Binder design against a Corynebacterium aquilae beta-lactamase-related domain-containing protein

Target sequence: MGAGVAQVVLDQPQAVQLGPLNFELPAGFTPARQREGWGPFTSTWERSVDGAVVEQVLAGELGTVESADSVRVIVHSALAMLFEGYQPGQPAQRELGEHATVEEMQFHFGEDGQDSGLLWLIADDQARVGVVVDARAAGQPLQAQPTIAASLLLH

Starting binder sequence: SASLEERLERMLEELREEGYDNFRIRFEDGDDDYDDDDDEIDVFIYFYTDKGGPLIKLVFRFRRR

All structures are computed, and every change in binding reflects a model's assessment of the predicted interface, not a measurement.

1. M11→A shortens a side chain on the binder's first helix that rests against the target's S77, A78 and M81. The variant is expected to be a weaker binder and is dropped. The model cannot place it reliably, probably because alanine is too short to span that helical surface.

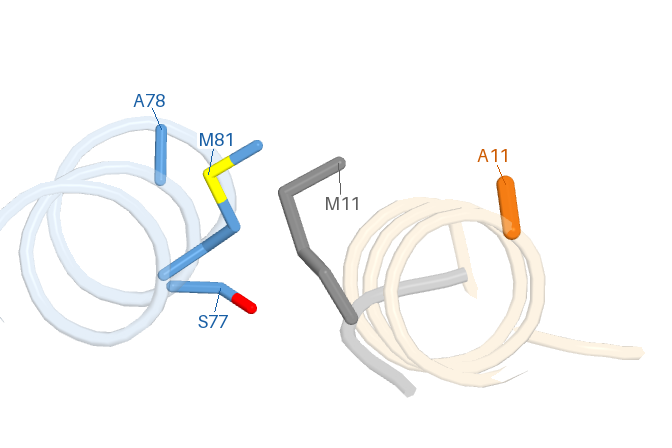
M11→A overlaid on the earlier pose near target S77, A78 and M81, with the old side chain gray, the new one orange and target residues blue. Here and below, any dashes link polar atoms that lie close in one sampled model; the text goes by what most predictions agree on, which may be fewer bonds.

2. E28→Q + L58→K changes a first-strand residue with no lasting target contact and a third-strand leucine lying on the target's G39, P40 and I74. The pair ranks lower and is discarded. No dependable pose emerges; a charge in that nonpolar patch is the likelier cause, though it is not tested alone.

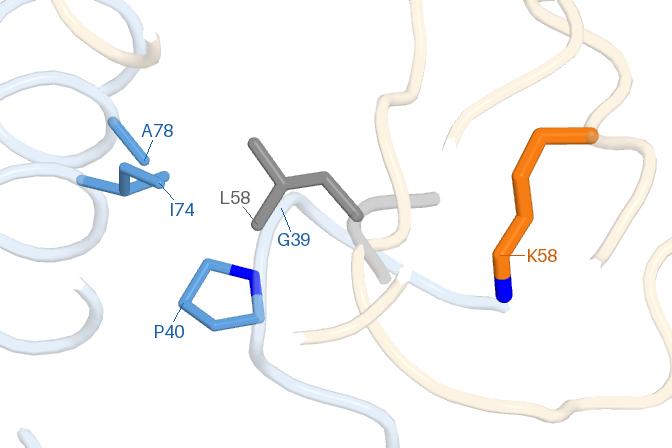
L58→K overlaid on the earlier pose near target G39, P40, I74 and A78.

3. G53→R adds a side chain to a loop position that only grazes the target's E66. It is predicted to be advantageous and becomes the best design so far. The arginine lies against E66, where its reach and opposite charge plausibly help.

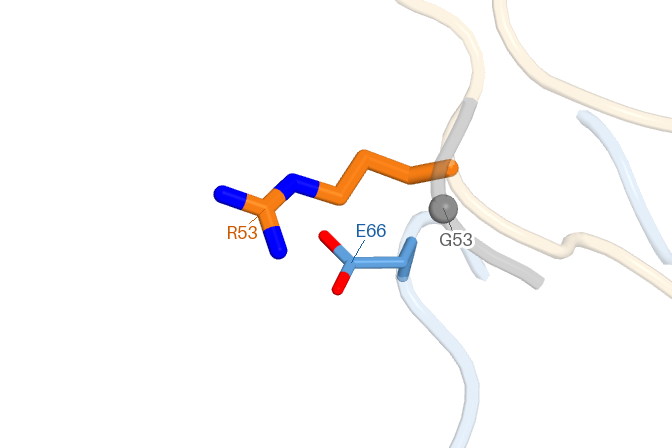
G53→R beside target E66.

4. E13→R + V59→F alters a helix residue away from the interface and a third-strand residue whose backbone hydrogen-bonds to the backbone of the target's W38 and G39. This step comes out ahead in the prediction, and both mutations stay. F59 retains only the G39 bond and R13 has no regular partner, so the contacts leave the gain unexplained.

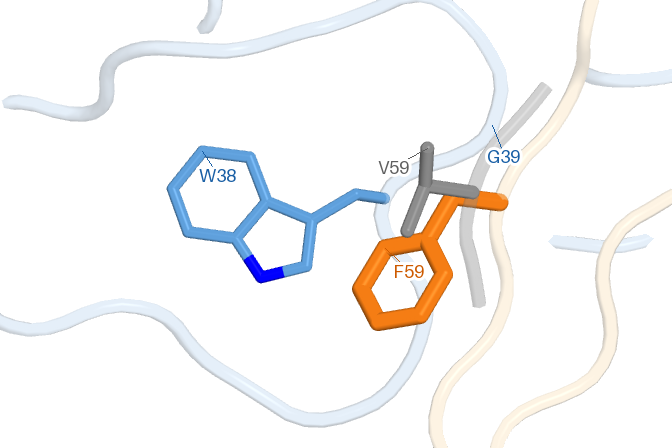
V59→F beside target W38 and G39.

5. M11→A is tried on the updated binder, where the methionine touches the target's S77 and M81. It ranks lower, and M11 stays. Alanine reaches only M81, while binder L55 loses target S70 and I74, and binder F62 loses M81. The long side chain seems to help seat the wider interface.

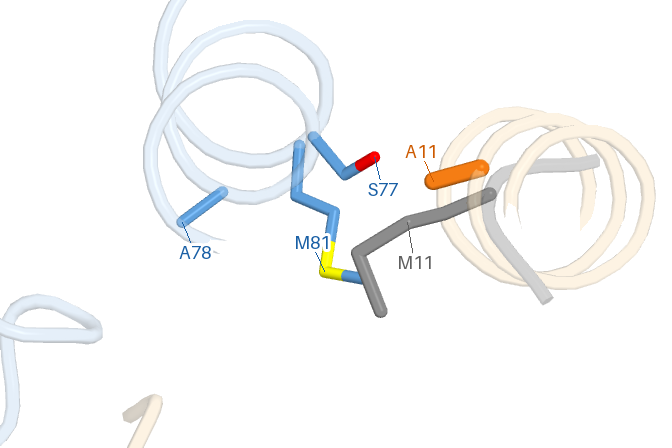
M11→A beside target S77, A78 and M81.

6. E5→A + L55→K replaces a helix glutamate with no stable target contact and a third-strand leucine covering the target's S70, V71 and I74. The result is expected to be a much weaker binder and is set aside. Its placement is uncertain, perhaps because lysine brings a charge against two hydrophobic side chains.

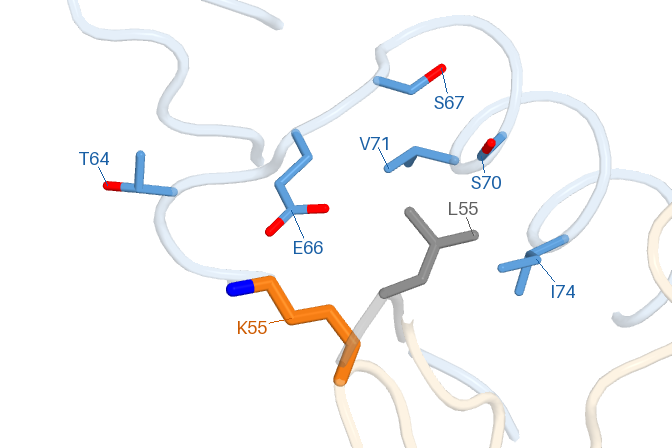
L55→K near target E66, S70, V71 and I74.

7. L15→I + E17→A + I56→H changes a helix leucine touching the target's I74 and S77, a helix glutamate with no persistent contact, and a third-strand isoleucine on the target's V71 and I74. The combination falls far behind in the prediction and is dropped. I15 keeps only S77 and H56 only I74, and binder T49 and R53 stop packing against target E66. Thinner hydrophobic coverage may be responsible.

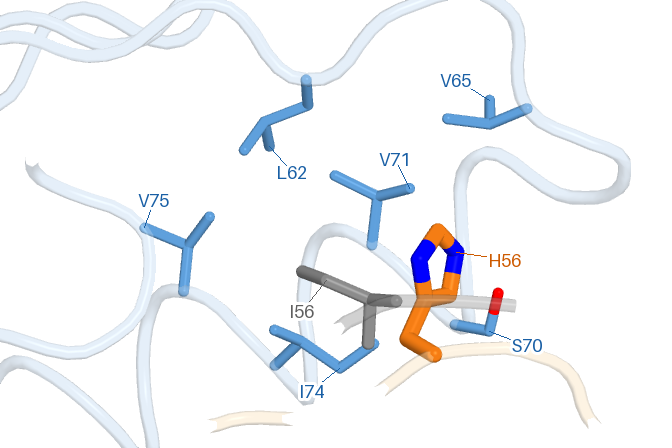
I56→H near target L62, V71, I74 and V75.

8. I56→H alone changes the isoleucine on the target's V71 and I74. It is predicted to be severely damaging, so I56 remains. The model finds no reliable arrangement, suggesting that a polar ring suits this greasy surface poorly. This mutation could by itself account for step 7.

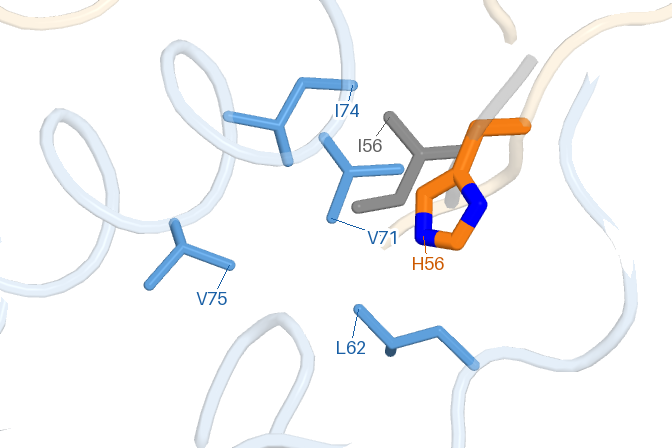
I56→H near target L62, V71, I74 and V75.

9. P54→L + F60→V replaces a loop proline that brushes the target's E66 and a third-strand phenylalanine set against the target's G39, M81 and L82. The variant ranks lower and is not kept. The binder shifts, L54 has no consistent contact, and V60 reaches only M81. Valine may be too small to bridge the target's loop and helix, although losing the proline could also matter.

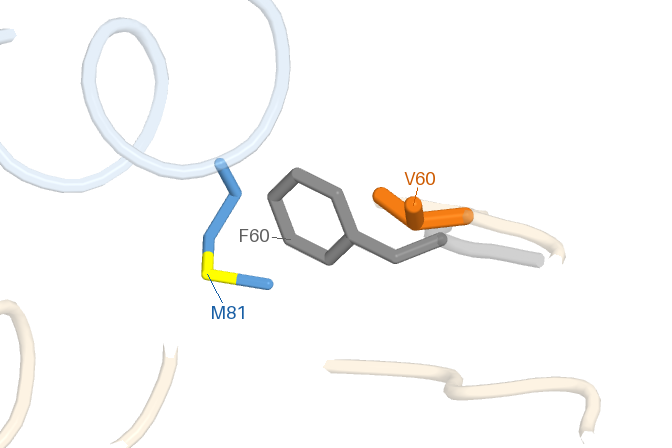
F60→V near target M81, with the old binder overlaid on the new pose.

10. L55→F + L58→N changes two third-strand leucines, the first on the target's S70, V71 and I74, the second on its G39, P40, I74 and A78. A much weaker binder is expected, and both leucines stay. No pose is trustworthy; either a bulky ring at 55 or a polar amide at 58 could disturb the packing.

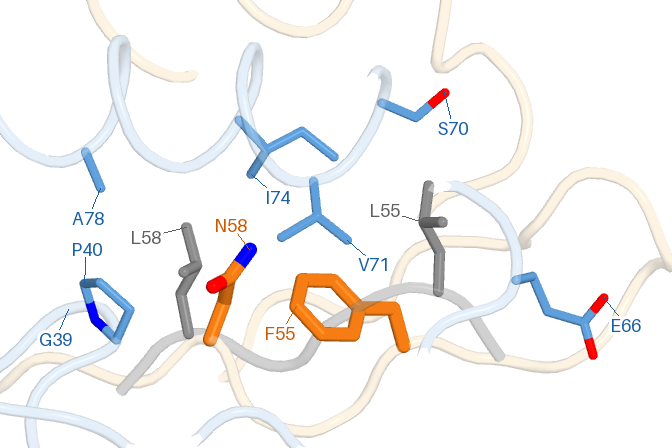
L55→F + L58→N overlaid on the earlier pose near target G39, P40, V71 and I74.

11. L8→I + E18→Y alters two helix residues, a leucine against the target's M81 and a glutamate just reaching its V73. The pair ranks far lower and is discarded. The model cannot settle on a binding position, so contacts cannot show which mutation is responsible.

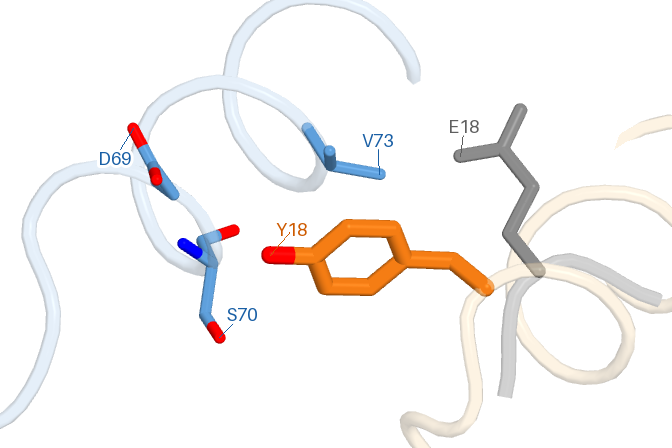
E18→Y near target D69, S70 and V73.

12. R10→A + E18→Y + Y20→V changes a helix arginine with no regular contact, the glutamate skimming the target's V73, and a loop tyrosine that touches V73 and hydrogen-bonds to the target's S70. The trio comes out ahead in the prediction and is carried forward. Y18 and V20 both meet V73, A10 grazes target A80, and binder A2 and R7 gain hydrogen bonds to target E84 and L82, respectively. The smaller residue at 20 may make room for Y18; alternatively, L8→I may have been the problem in step 11.

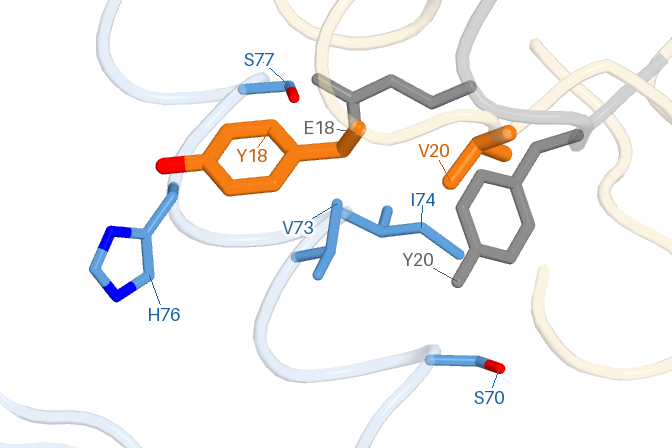
Y20→V + E18→Y near target S70, V73, I74 and S77.

13. R7→K + F62→M replaces two residues resting on the target's M81. The helix arginine also hydrogen-bonds to the backbone of target M81 and L82 and forms a salt bridge with target E84. The change is predicted to be highly damaging and is dropped. In a shifted pose, K7 still touches M81 but bonds to the backbone of target A80, while M62 loses steady contact. Lysine probably cannot reproduce arginine's several simultaneous bonds, though the lost ring may contribute.

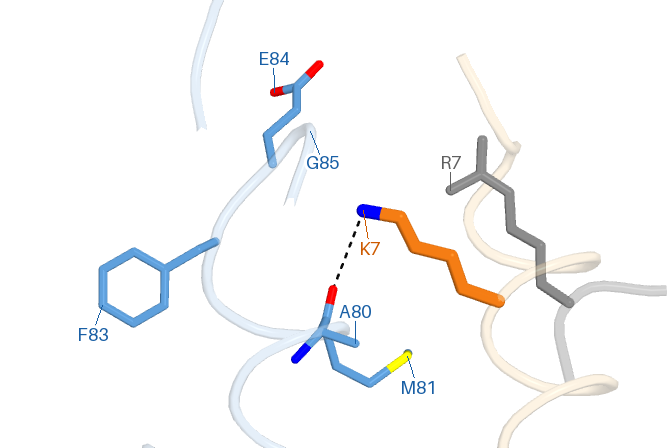
R7→K near target A80, M81 and E84, with the old binder overlaid on the new pose.

14. A10→T + E14→S changes helix residues that lightly touch the target's A80 and lie against its S77, respectively. The variant is expected to be a stronger binder and becomes the best design so far. T10 now sits against A80, and S14 adds a hydrogen bond to S77, although the hydrogen bonds gained in step 12 disappear. Small hydroxyl side chains appear to fit where the two helices run close.

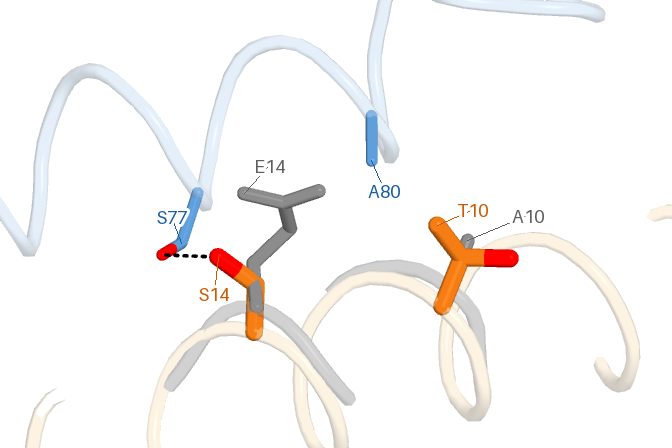
E14→S + A10→T beside target S77 and A80.

15. L55→K alone replaces the leucine, which now touches the target's E66 and V71. It lands far behind in the prediction, and L55 stays. No convincing pose is found. Even with an acidic neighbor available, lysine seems a poor substitute for nonpolar packing on V71, consistent with step 6.

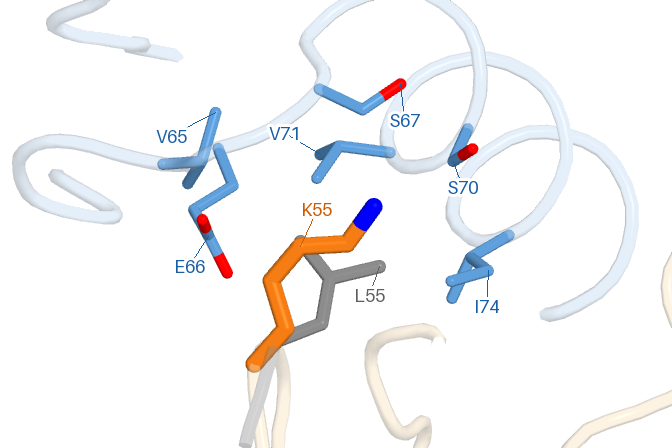
L55→K overlaid on the earlier pose near target E66, S70, V71 and I74.

16. M11→A + S14→Q + L15→I changes three helix residues that all meet the target's S77. M11 also covers target A78 and M81, and L15 target I74. The variant ranks much lower and is not kept. It has no reliable placement; M11→A, already unfavorable alone, probably explains part of the drop.

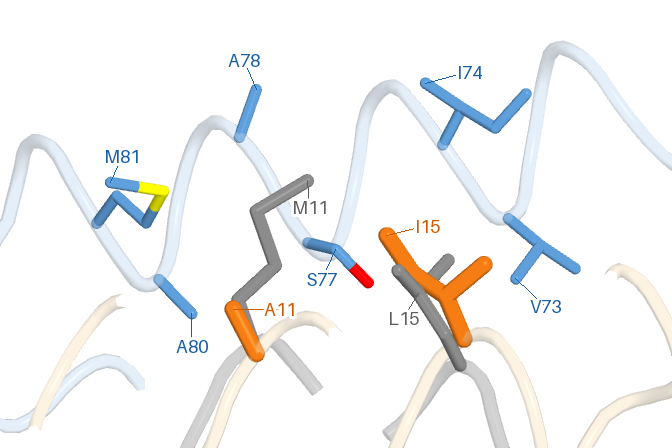
M11→A + L15→I near target I74, S77, A78 and M81.

17. F47→Y + R53→N changes a second-strand phenylalanine on the target's I74 and the loop arginine, now salt-bridged to its E66. The prediction puts this pair far behind, so neither is kept. Y47 still meets I74, but N53 hardly reaches E66. The lost charge pair is a likely cause, in line with step 3, though tyrosine's added hydroxyl may also cost something.

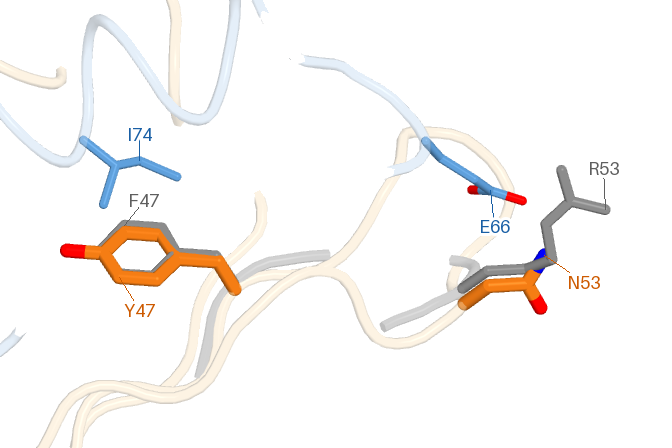
F47→Y + R53→N beside target E66 and I74.

18. R7→T + L58→V + R61→T shortens the arginine engaging the target's M81 and E84, the leucine on its G39 and P40, and a third-strand residue paired backbone to backbone with its G37. Together they are predicted to be severely damaging and are dropped. The pose is unresolved; lost reach at 7 and 58 is plausible, but no mutation is isolated.

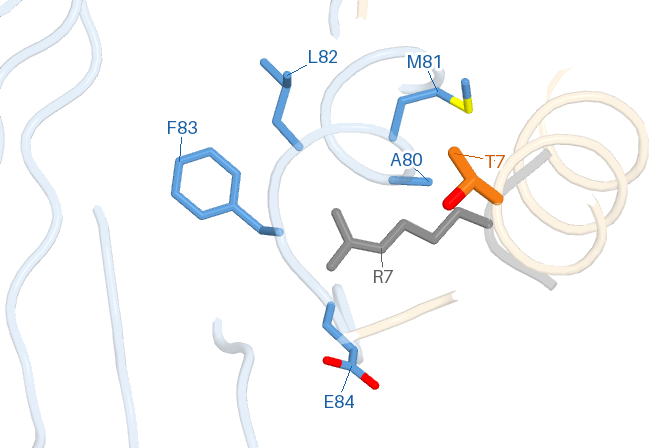
R7→T overlaid on the earlier pose near target M81, L82 and E84.

The best design overall comes from step 14 and carries A10→T on top of R10→A, plus E13→R + E14→S + E18→Y + Y20→V + G53→R + V59→F. It has a confidently modelled interface and is expected to be a far stronger binder than the start.

Final binder sequence: SASLEERLETMLRSLREYGVDNFRIRFEDGDDDYDDDDDEIDVFIYFYTDKGRPLIKLFFRFRRR

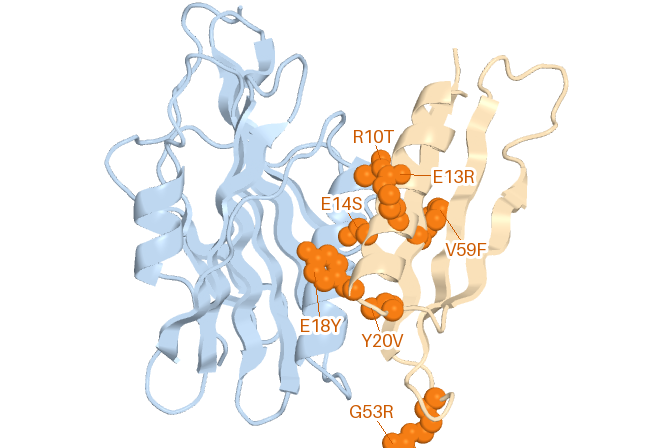
The final complex, with the target pale blue, the binder pale orange and side chains that differ from the start as orange spheres.

The predictions favor a binder that covers the target's S70 to L82 helix with nonpolar side chains and pairs a strand with the backbone of its G37 and G39. Single mutations give the firmest evidence: a long hydrophobic residue at binder position 11 over target S77, A78 and M81, aliphatic residues at 55 and 56 against target V71 and I74, and arginine at 53 beside target E66.

Combined mutations suggest keeping binder R7 for target M81 and E84, L8, F60 and F62 around M81, L15 and F47 on I74, and L58 on G39 and P40. They also favor small hydroxyl residues at 10 and 14, facing target A80 and S77, and Y18 together with V20 at target V73. The predictions argue against shortening M11 or the two interface arginines at 7 and 53, and against charged or polar side chains at 55, 56 and probably 58.